The surface this binder covers is largely helical, with exposed leucines and isoleucines running among arginines, glutamines and a few aromatic rings. It belongs to a TolC family protein from Spongiibacter.

Target sequence: LFVPFSMAKRCLANWGRFIPLFSAARNRGEEKAAHAEFNSQSYRREDRELKLGARLYRAWQAFQQNQLAAKTLQTRIIPTLESAQSQTRLAYEQGRYRYTDWLAVQNELLDARRRLIHAATAALHNQTLIEQLTATPLAEEASHDD

The starting design is a 74-residue minibinder of two helices joined by a loop: SLTKKEKLMIEKDKSFKEIQKENKELEKLMEEFAKKPSPKLKNKIEKSMKKIEKSLDKFEKIPDELAEEEKKDQ

Computed backbone of the complex, before any changes:
């Protein structure tokens, strides 16, 4: 909801810079002579790059999951619960339902709204983290003059 | 008393309707952000989400004596 589909494509393009680097390092494993001290600096550099790539991938996965969750809550779950709440209120007013039956549906709707807030907040956080890790804004960068 | 219970029920209903209004405003802001992202809209969305979360906490804290009475009858 906060990130247009075209921005997701730009984020994927930025990830391409990491993938070739990891592949090249992986393919050069035939020099097994662990000149342990000689190779320790290269290992530490590769380790940092792998850890950064893993963080970016996890942030991207989390972003996709939170965006999907927020979209599903906003477009399917909450409207369905709103309809159910209206019908349950009518049934309660007609004496067919107890107050706690109506309140249970109301609480389900409010819980869904809380989950929407949490998913949207997490998605914004994921977006910021991806931008930090790639040094590239995922949203169109706004003018400093607003 | 029925009057006390009715006051609490009205208070909960009012709080629930306030949350509904606030959620519709958030939805509008999110649609605007999807069309044209900006730091100003992002800030408005964050403020709107905080407002809704406070309203949700307020709703949960309103006592519900009718619900307590009905649970005893189960």
């Amino acid at each position: 909801l906060f990130v247009p589909f075209s921005m997701a494509k730009r984020c994927l393009a930025n990830w391409g810079r990491f993938i070739p680097l990891f592949s090249a390092a992986r393919n050069r494993g035939e020099e097994k002579a662990a000149h342990a001290e000689f190779n320790s600096q290269s290992y530490r550099r590769e380790d940092r790059e792998l850890k950064l790539g893993a963080r970016l991938y996890r942030a991207w996965q989390a972003f996709q999951q939170n965006q999907l969750a927020a979209k599903t809550l906003q477009t399917r779950i909450i409207p369905t619960l709103e309809s159910a709440q209206s019908q349950t209120r009518l049934a309660y007013e007609q004496g067919r339902y107890r107050y706690t039956d109506w309140l249970a549906v109301q609480n389900e709707l409010l819980d869904a709204r809380r989950r929407l807030i949490h998913a949207a907040t997490a998605a914004l956080h994921n977006q910021t983290l991806i931008e930090q890790l790639t040094a590239t804004p995922l949203a169109e960068e706004a003018s400093h003059d607003d | 008393s029925l009057t006390k219970k009715e006051k609490l029920m009205i208070e909960k209903d009012k709080s629930f309707k306030e949350i509904q209004k606030e959620n519709k405003e958030l939805e509008k802001l999110m649609e605007e952000f999807a069309k044209k992202p900006s730091p100003k809209l992002k800030n408005k969305i964050e403020k709107s989400m905080k407002k809704i979360e406070k309203s949700l906490d307020k709703f949960e804290k309103i006592p519900d004596e009718l619900a307590e009475e009905e649970k005893k009858d189960q």

Every structure and binding effect described here is computed, not measured. Each variant is compared with the parent, the best design so far, and all mutations are in the binder.

The first variant combines P37N, at a loop proline with no lasting target contact, and D64I, at a second-helix aspartate that hydrogen-bonds and packs against the target's Tyr99. Predicted affinity decreases sharply, and the binder cannot be placed reliably. Isoleucine cannot keep that hydrogen bond, though losing the proline may also loosen the loop.

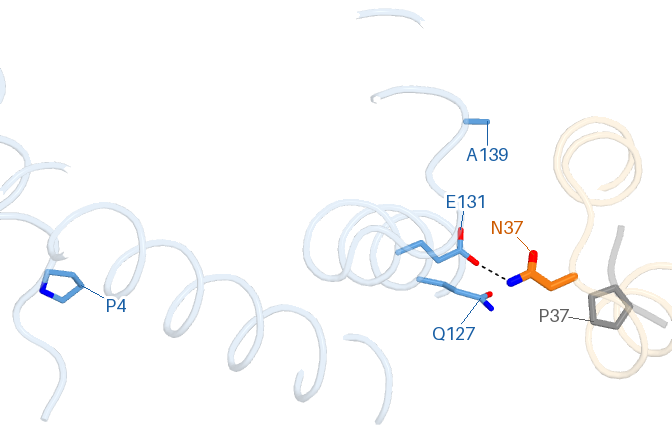
P37N near the target's Gln127 and Glu131, with the old side chain gray, the new one orange and target residues blue. Here and below, any dashes link polar atoms that lie close in one sampled model; the text follows the consensus of the predictions, so the two can differ.

M49Y and E70T both alter the second helix. Met49 rests on the target's Ile117, Ala120 and Thr121, while Glu70 lies against target residues Arg98 to Thr100, hydrogen-bonding to Thr100 and the local backbone. The result is a large decrease in predicted affinity, without a trustworthy pose. Tyrosine may be too bulky, or threonine too short.

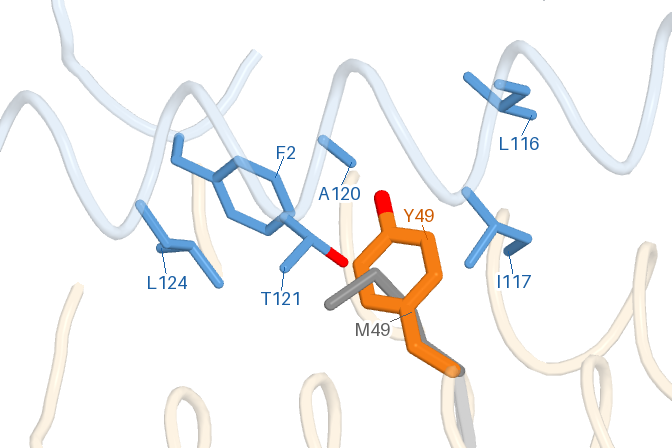
M49Y, overlaid on the parent's pose, beside the target's Ile117, Ala120 and Thr121.

K40R changes a lysine with no persistent contact, and L56Y replaces a leucine lying against the target's Leu110 and Arg114. Predicted affinity again decreases steeply, leaving the placement uncertain. As lysine to arginine is conservative, crowding by the tyrosine ring seems the likelier cause.

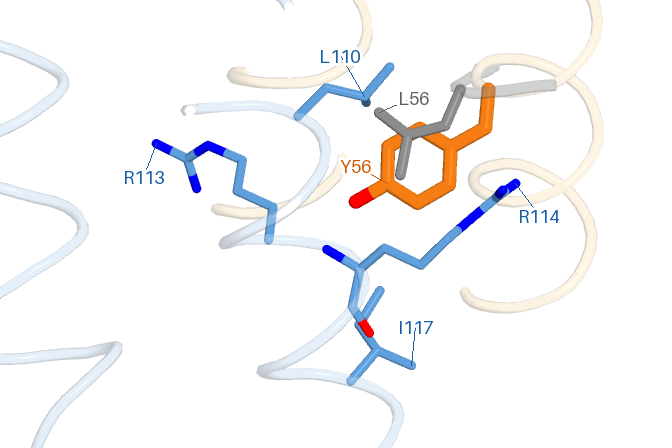
L56Y among the target's Leu110, Arg113, Arg114 and Ile117.

In the first helix, Ile19 also touches the target's Leu110. Pairing I19T with P37W, at the loop proline, decreases predicted affinity and yields no dependable complex. Threonine offers less nonpolar surface, but the loop change could equally be responsible.

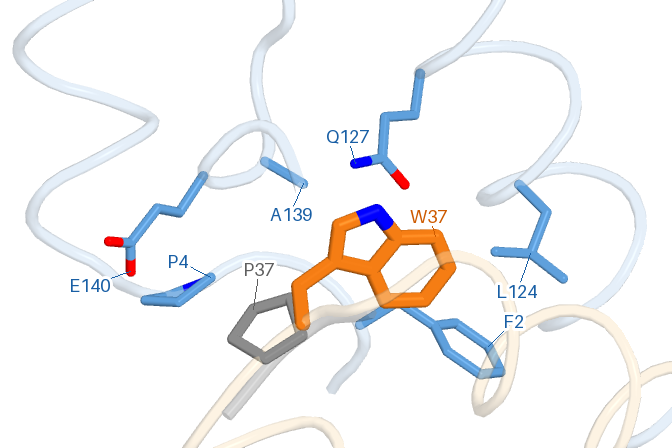
P37W, overlaid on the parent's pose, near the target's Leu124 and Gln127.

L56M and D64M put methionine in place of the leucine on the target's Leu110 and Arg114 and the aspartate on its Tyr99. A decrease in predicted affinity follows, with the pose unresolved. Methionine may fit less snugly than leucine, and it is a poor substitute for aspartate in a hydrogen bond.

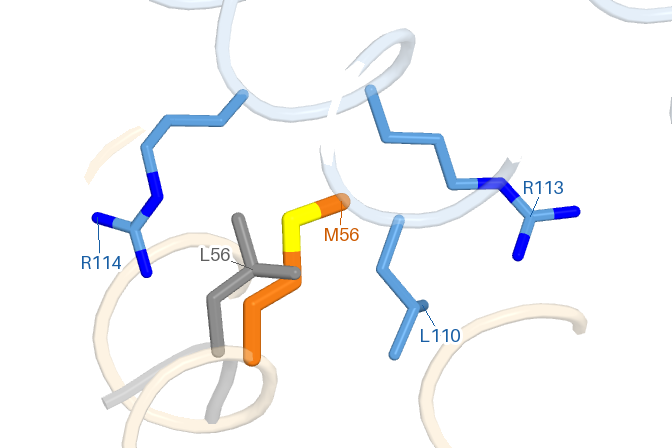
L56M, overlaid on the parent's pose, with the target's Leu110, Arg113 and Arg114.

I19L and I52V exchange isoleucines that meet the target's Leu110 and Ile117, respectively. Predicted affinity decreases greatly, and no convincing arrangement emerges. Both side chains remain hydrophobic, so their exact shape may matter.

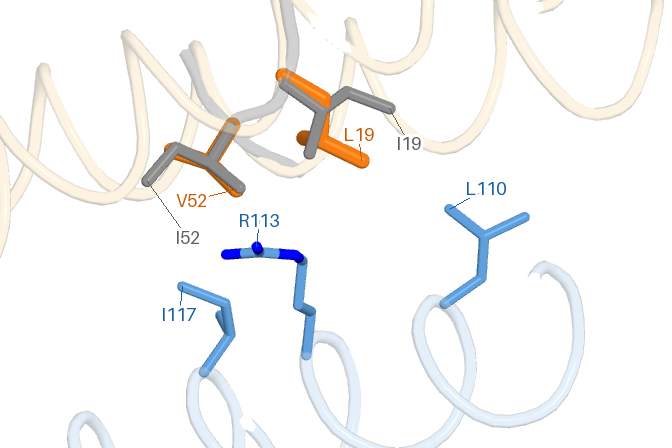
I19L and I52V facing the target's Leu110, Arg113 and Ile117.

I19V shortens the side chain on the target's Leu110, while E70K reverses the charge beside its Arg98, Tyr99 and Thr100. This brings a steep decrease in predicted affinity and no settled pose. Lysine cannot accept hydrogen bonds as glutamate does, and the nearby arginine may repel it.

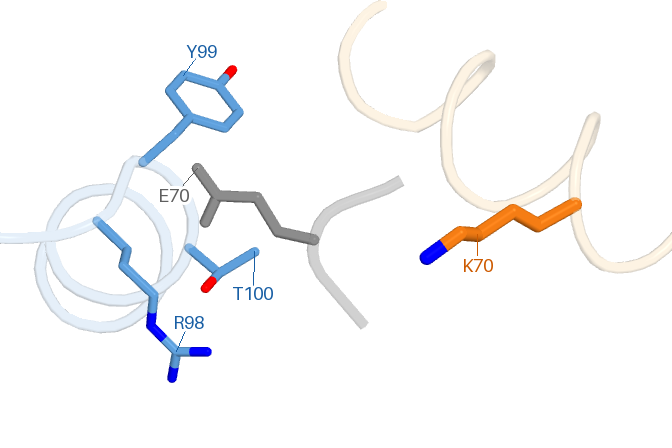
E70K, overlaid on the parent's pose, at the target's Arg98, Tyr99 and Thr100.

The same E70K is next paired with E27L, at a first-helix glutamate resting on the target's Gln74. Predicted affinity decreases heavily, again with no reliable placement. The shared lysine becomes a suspect, although neither variant isolates it.

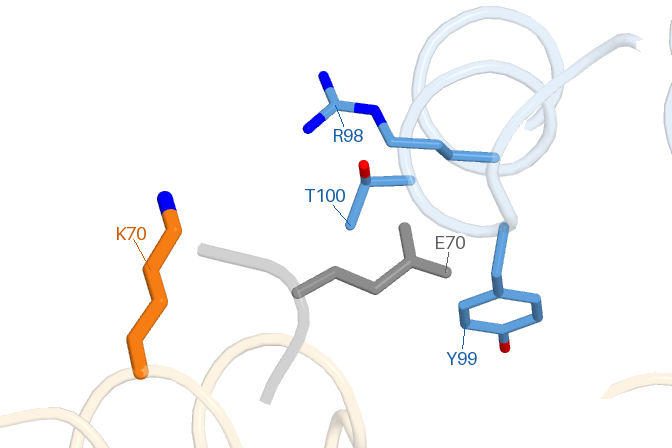
E70K from this pairing, overlaid on the parent's pose, beside the target's Arg98 to Thr100.

E53M replaces a glutamate that only grazes the target's Arg114 and His118, and E70Q neutralizes the one beside its Arg98. The decrease in predicted affinity is large, and the pose is uncertain. Glutamine keeps glutamate's shape, so lost negative charge at either site is a plausible explanation.

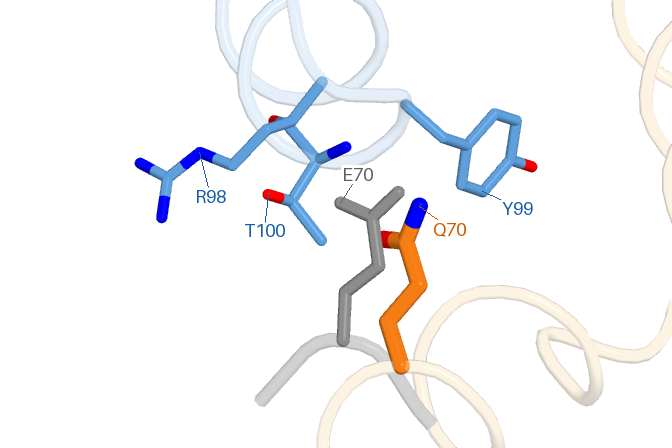
E70Q next to the target's Arg98, Tyr99 and Thr100.

F33M changes a first-helix phenylalanine without a stable target contact, and E60T a glutamate that forms a salt bridge with the target's Arg114. Predicted affinity decreases, and the complex is poorly defined. Short, neutral threonine cannot supply the bridge, which may account for the loss.

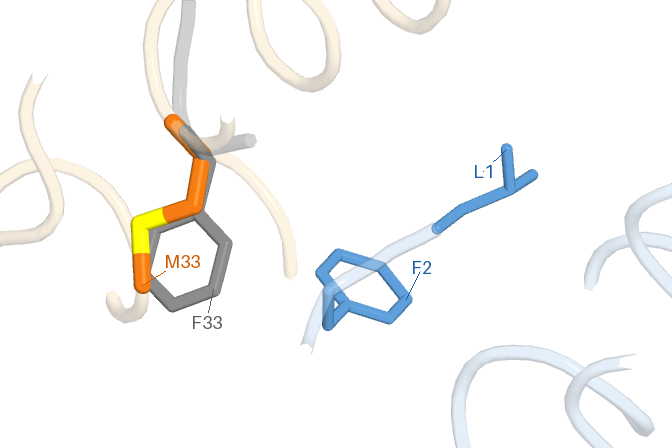
F33M, overlaid on the parent's pose, near the target's Leu1 and Phe2.

M49L revisits the methionine on the target's Ile117, Ala120 and Thr121, alongside P63L, at a second-helix proline with no regular contact. Predicted affinity increases greatly, and this variant becomes the parent. Leu49 keeps the same partners, while Leu63 reaches the target's Leu103 and Gln106. The binder shifts, bringing its Met9 onto the target's Arg89 and drawing its Phe16 off Gln106 and Leu110. Replacing proline probably steadies the helix and adds nonpolar packing, but the two mutations' contributions cannot be separated.

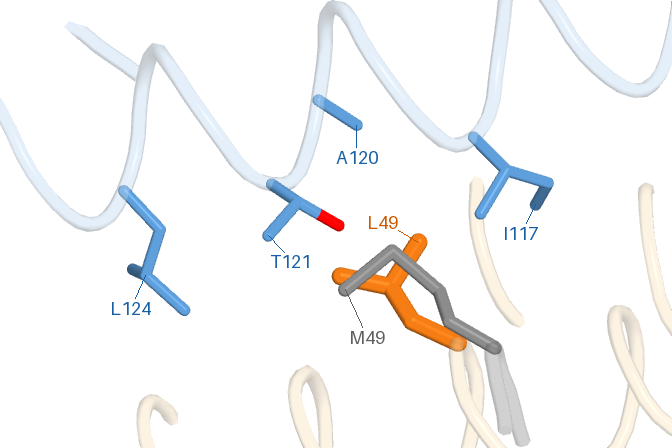
M49L against the target's Ile117, Ala120 and Thr121.

L49M restores methionine at that same patch, together with E70K, at a glutamate that now just rests on the target's Tyr99. Predicted affinity decreases sharply, and the pose becomes unreliable. Either leucine fits better or the lysine is costly, and both could be true.

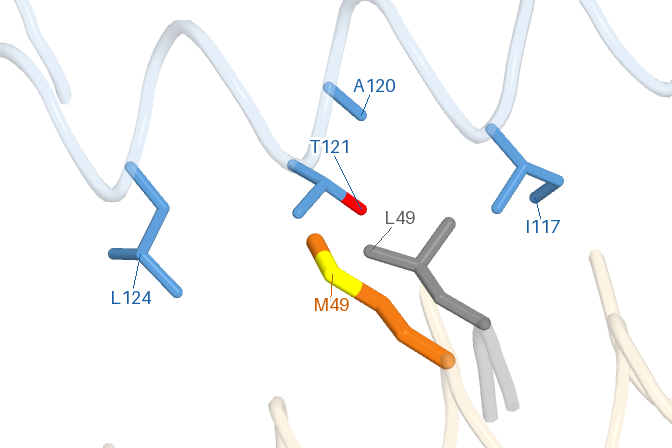
L49M beside the target's Ile117, Ala120, Thr121 and Leu124.

L49F and L66W introduce aromatic rings. Leu49 covers the target's Ile117, Ala120 and Thr121, and Leu66 lies against its Tyr99 and Trp102, with a backbone hydrogen bond to Tyr99. There is a large decrease in predicted affinity, with no credible placement. As with tyrosine earlier, position 49 may lack room for a ring, though the tryptophan could also clash.

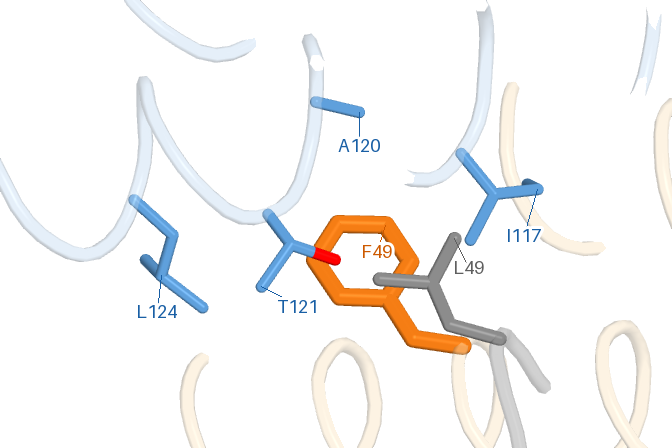
L49F facing the target's Ile117, Ala120, Thr121 and Leu124.

M9V shortens a first-helix methionine lying on the target's Arg89 and Trp102, and E70K again replaces the glutamate on its Tyr99. Predicted affinity decreases greatly. Val9 hardly reaches its partners, while Lys70 touches Tyr99 and Thr100. Weaker packing at position 9 and the charge reversal may both contribute, and a new salt bridge from the binder's Lys42 to the target's Glu131 does not compensate.

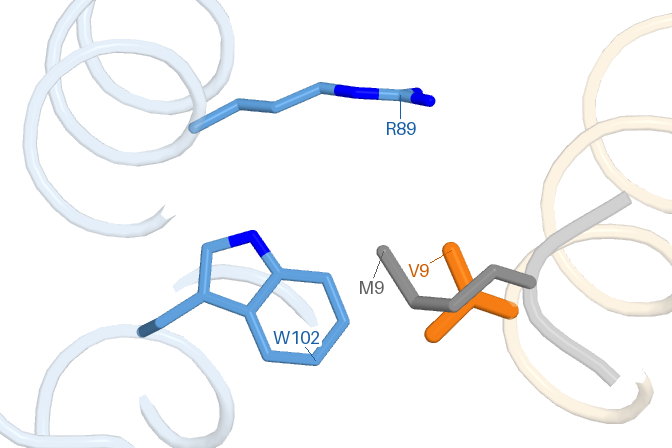
M9V with the target's Arg89 and Trp102.

K5A and N23R both fall in the first helix. Lys5 hydrogen-bonds to the target's Tyr92 and leans on its Tyr99, whereas Asn23 only brushes Gln74, Arg113 and Leu116. Predicted affinity increases, and both mutations are carried forward. Ala5 has no steady partner, but Arg23 hydrogen-bonds to the target's Gln74, packs against Ile78 and Leu116, and forms a salt bridge with Glu82. Arginine's long stem and charged tip suit this mixed surface and probably explain the gain, although it is never tested alone.

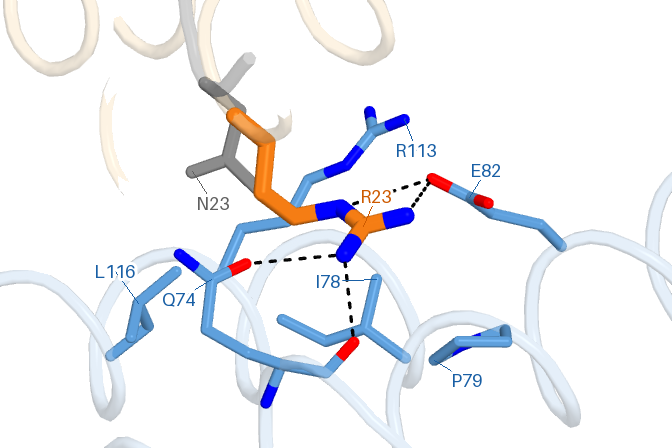
N23R among the target's Gln74, Ile78, Glu82 and Leu116.

F16D replaces a first-helix ring lying on the target's Glu82, Gln85 and Leu109. It comes with L66S, at a leucine that touches the target's Trp102 and hydrogen-bonds through its backbone to Tyr99. An increase in predicted affinity makes this the new parent. Asp16 forms a salt bridge with the target's Arg113, and Ser66 hydrogen-bonds and packs against Tyr99. The binder's Lys12 also gains a hydrogen bond to Gln85 and is no longer close to the like-charged Arg89. Polar partners seem to suit these sites, though the credit cannot be divided.

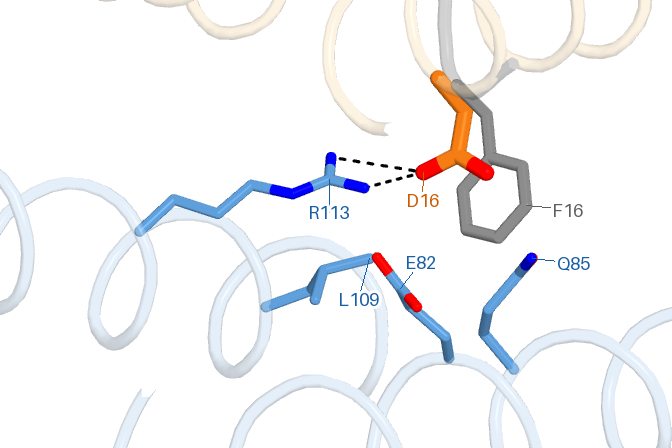
F16D near the target's Glu82, Gln85, Leu109 and Arg113.

A34I and E53K change residues that merely skim the target's Gln67 and Arg114, respectively. Predicted affinity is essentially unchanged, so the parent stays. Ile34 now packs against Gln67, and Lys53 has no lasting contact. Both sites appear peripheral, which suggests that E70Q mattered more than E53M in their earlier pairing.

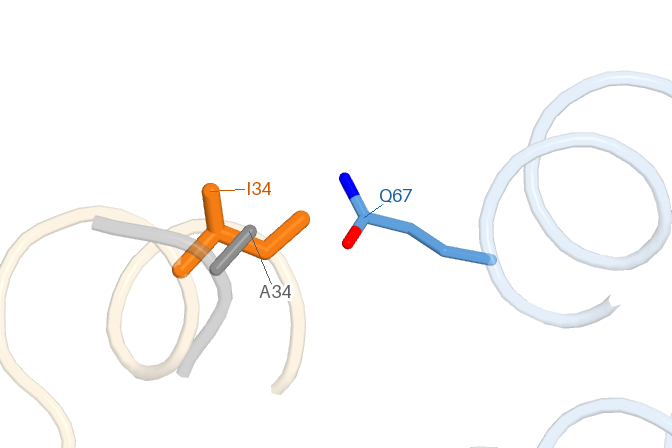
A34I beside the target's Gln67.

D13Y replaces a first-helix aspartate that forms a salt bridge with the target's Arg89, and I19E changes the isoleucine now resting on its Arg113. Predicted affinity decreases steeply. The binder adopts a different pose, in which Tyr13 has no stable partner and Glu19 forms a salt bridge with the target's Arg114. That bridge apparently cannot make up for the old bridge and packing.

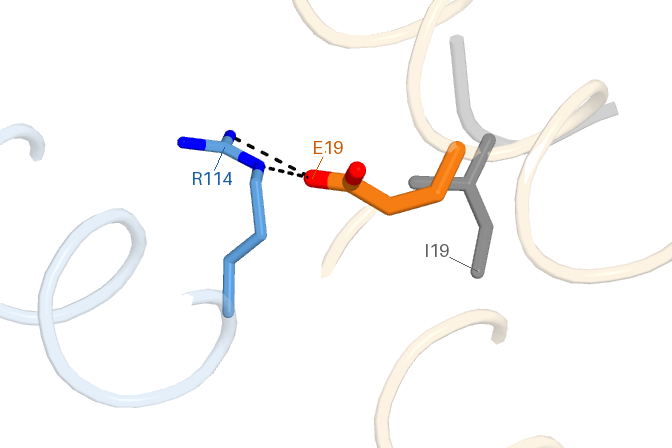
I19E at the target's Arg114, with the parent overlaid on the new pose.

The best design overall carries M49L, P63L, K5A, N23R, F16D and L66S. Its predicted affinity is far above that of the start, and its interface is modelled with confidence: SLTKAEKLMIEKDKSDKEIQKERKELEKLMEEFAKKPSPKLKNKIEKSLKKIEKSLDKFEKILDESAEEEKKDQ

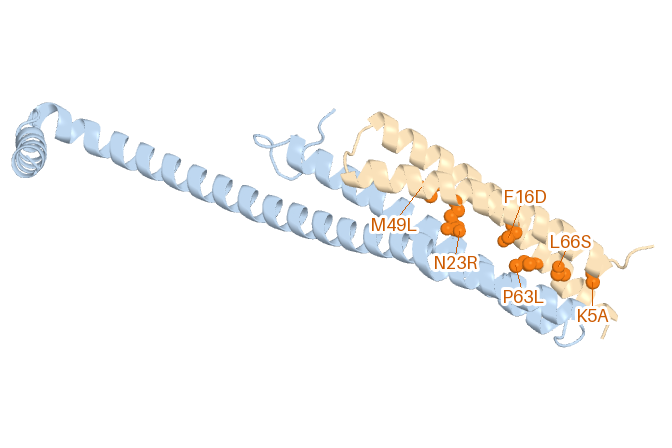
The final complex, with the target pale blue, the binder pale orange and side chains that differ from the start as orange spheres.

For this target, the predictions favor an aliphatic core. Leucines at binder positions 49, 56 and 63, with isoleucine at 52, cover the target's stripe from Leu103 through Leu110 and Ile117 to Ala120. The binder's Ile19 rests on Arg113, and its long Met9 reaches Tyr92, Tyr99 and Trp102.

Around that core they favor complementary charges: the binder's Asp13 for the target's Arg89, Asp16 for Arg113, Asp57 and Glu60 for Arg114, Arg23 for Glu82, and Lys42 for Glu131. Beside the target's Tyr99, they favor serine at position 66 and glutamate at 70. They argue against rings at 49 and 56, shortening Met9, and replacing Asp13, Ile19, Glu60 or Glu70. Because every variant carries two mutations, each of these preferences remains an inference.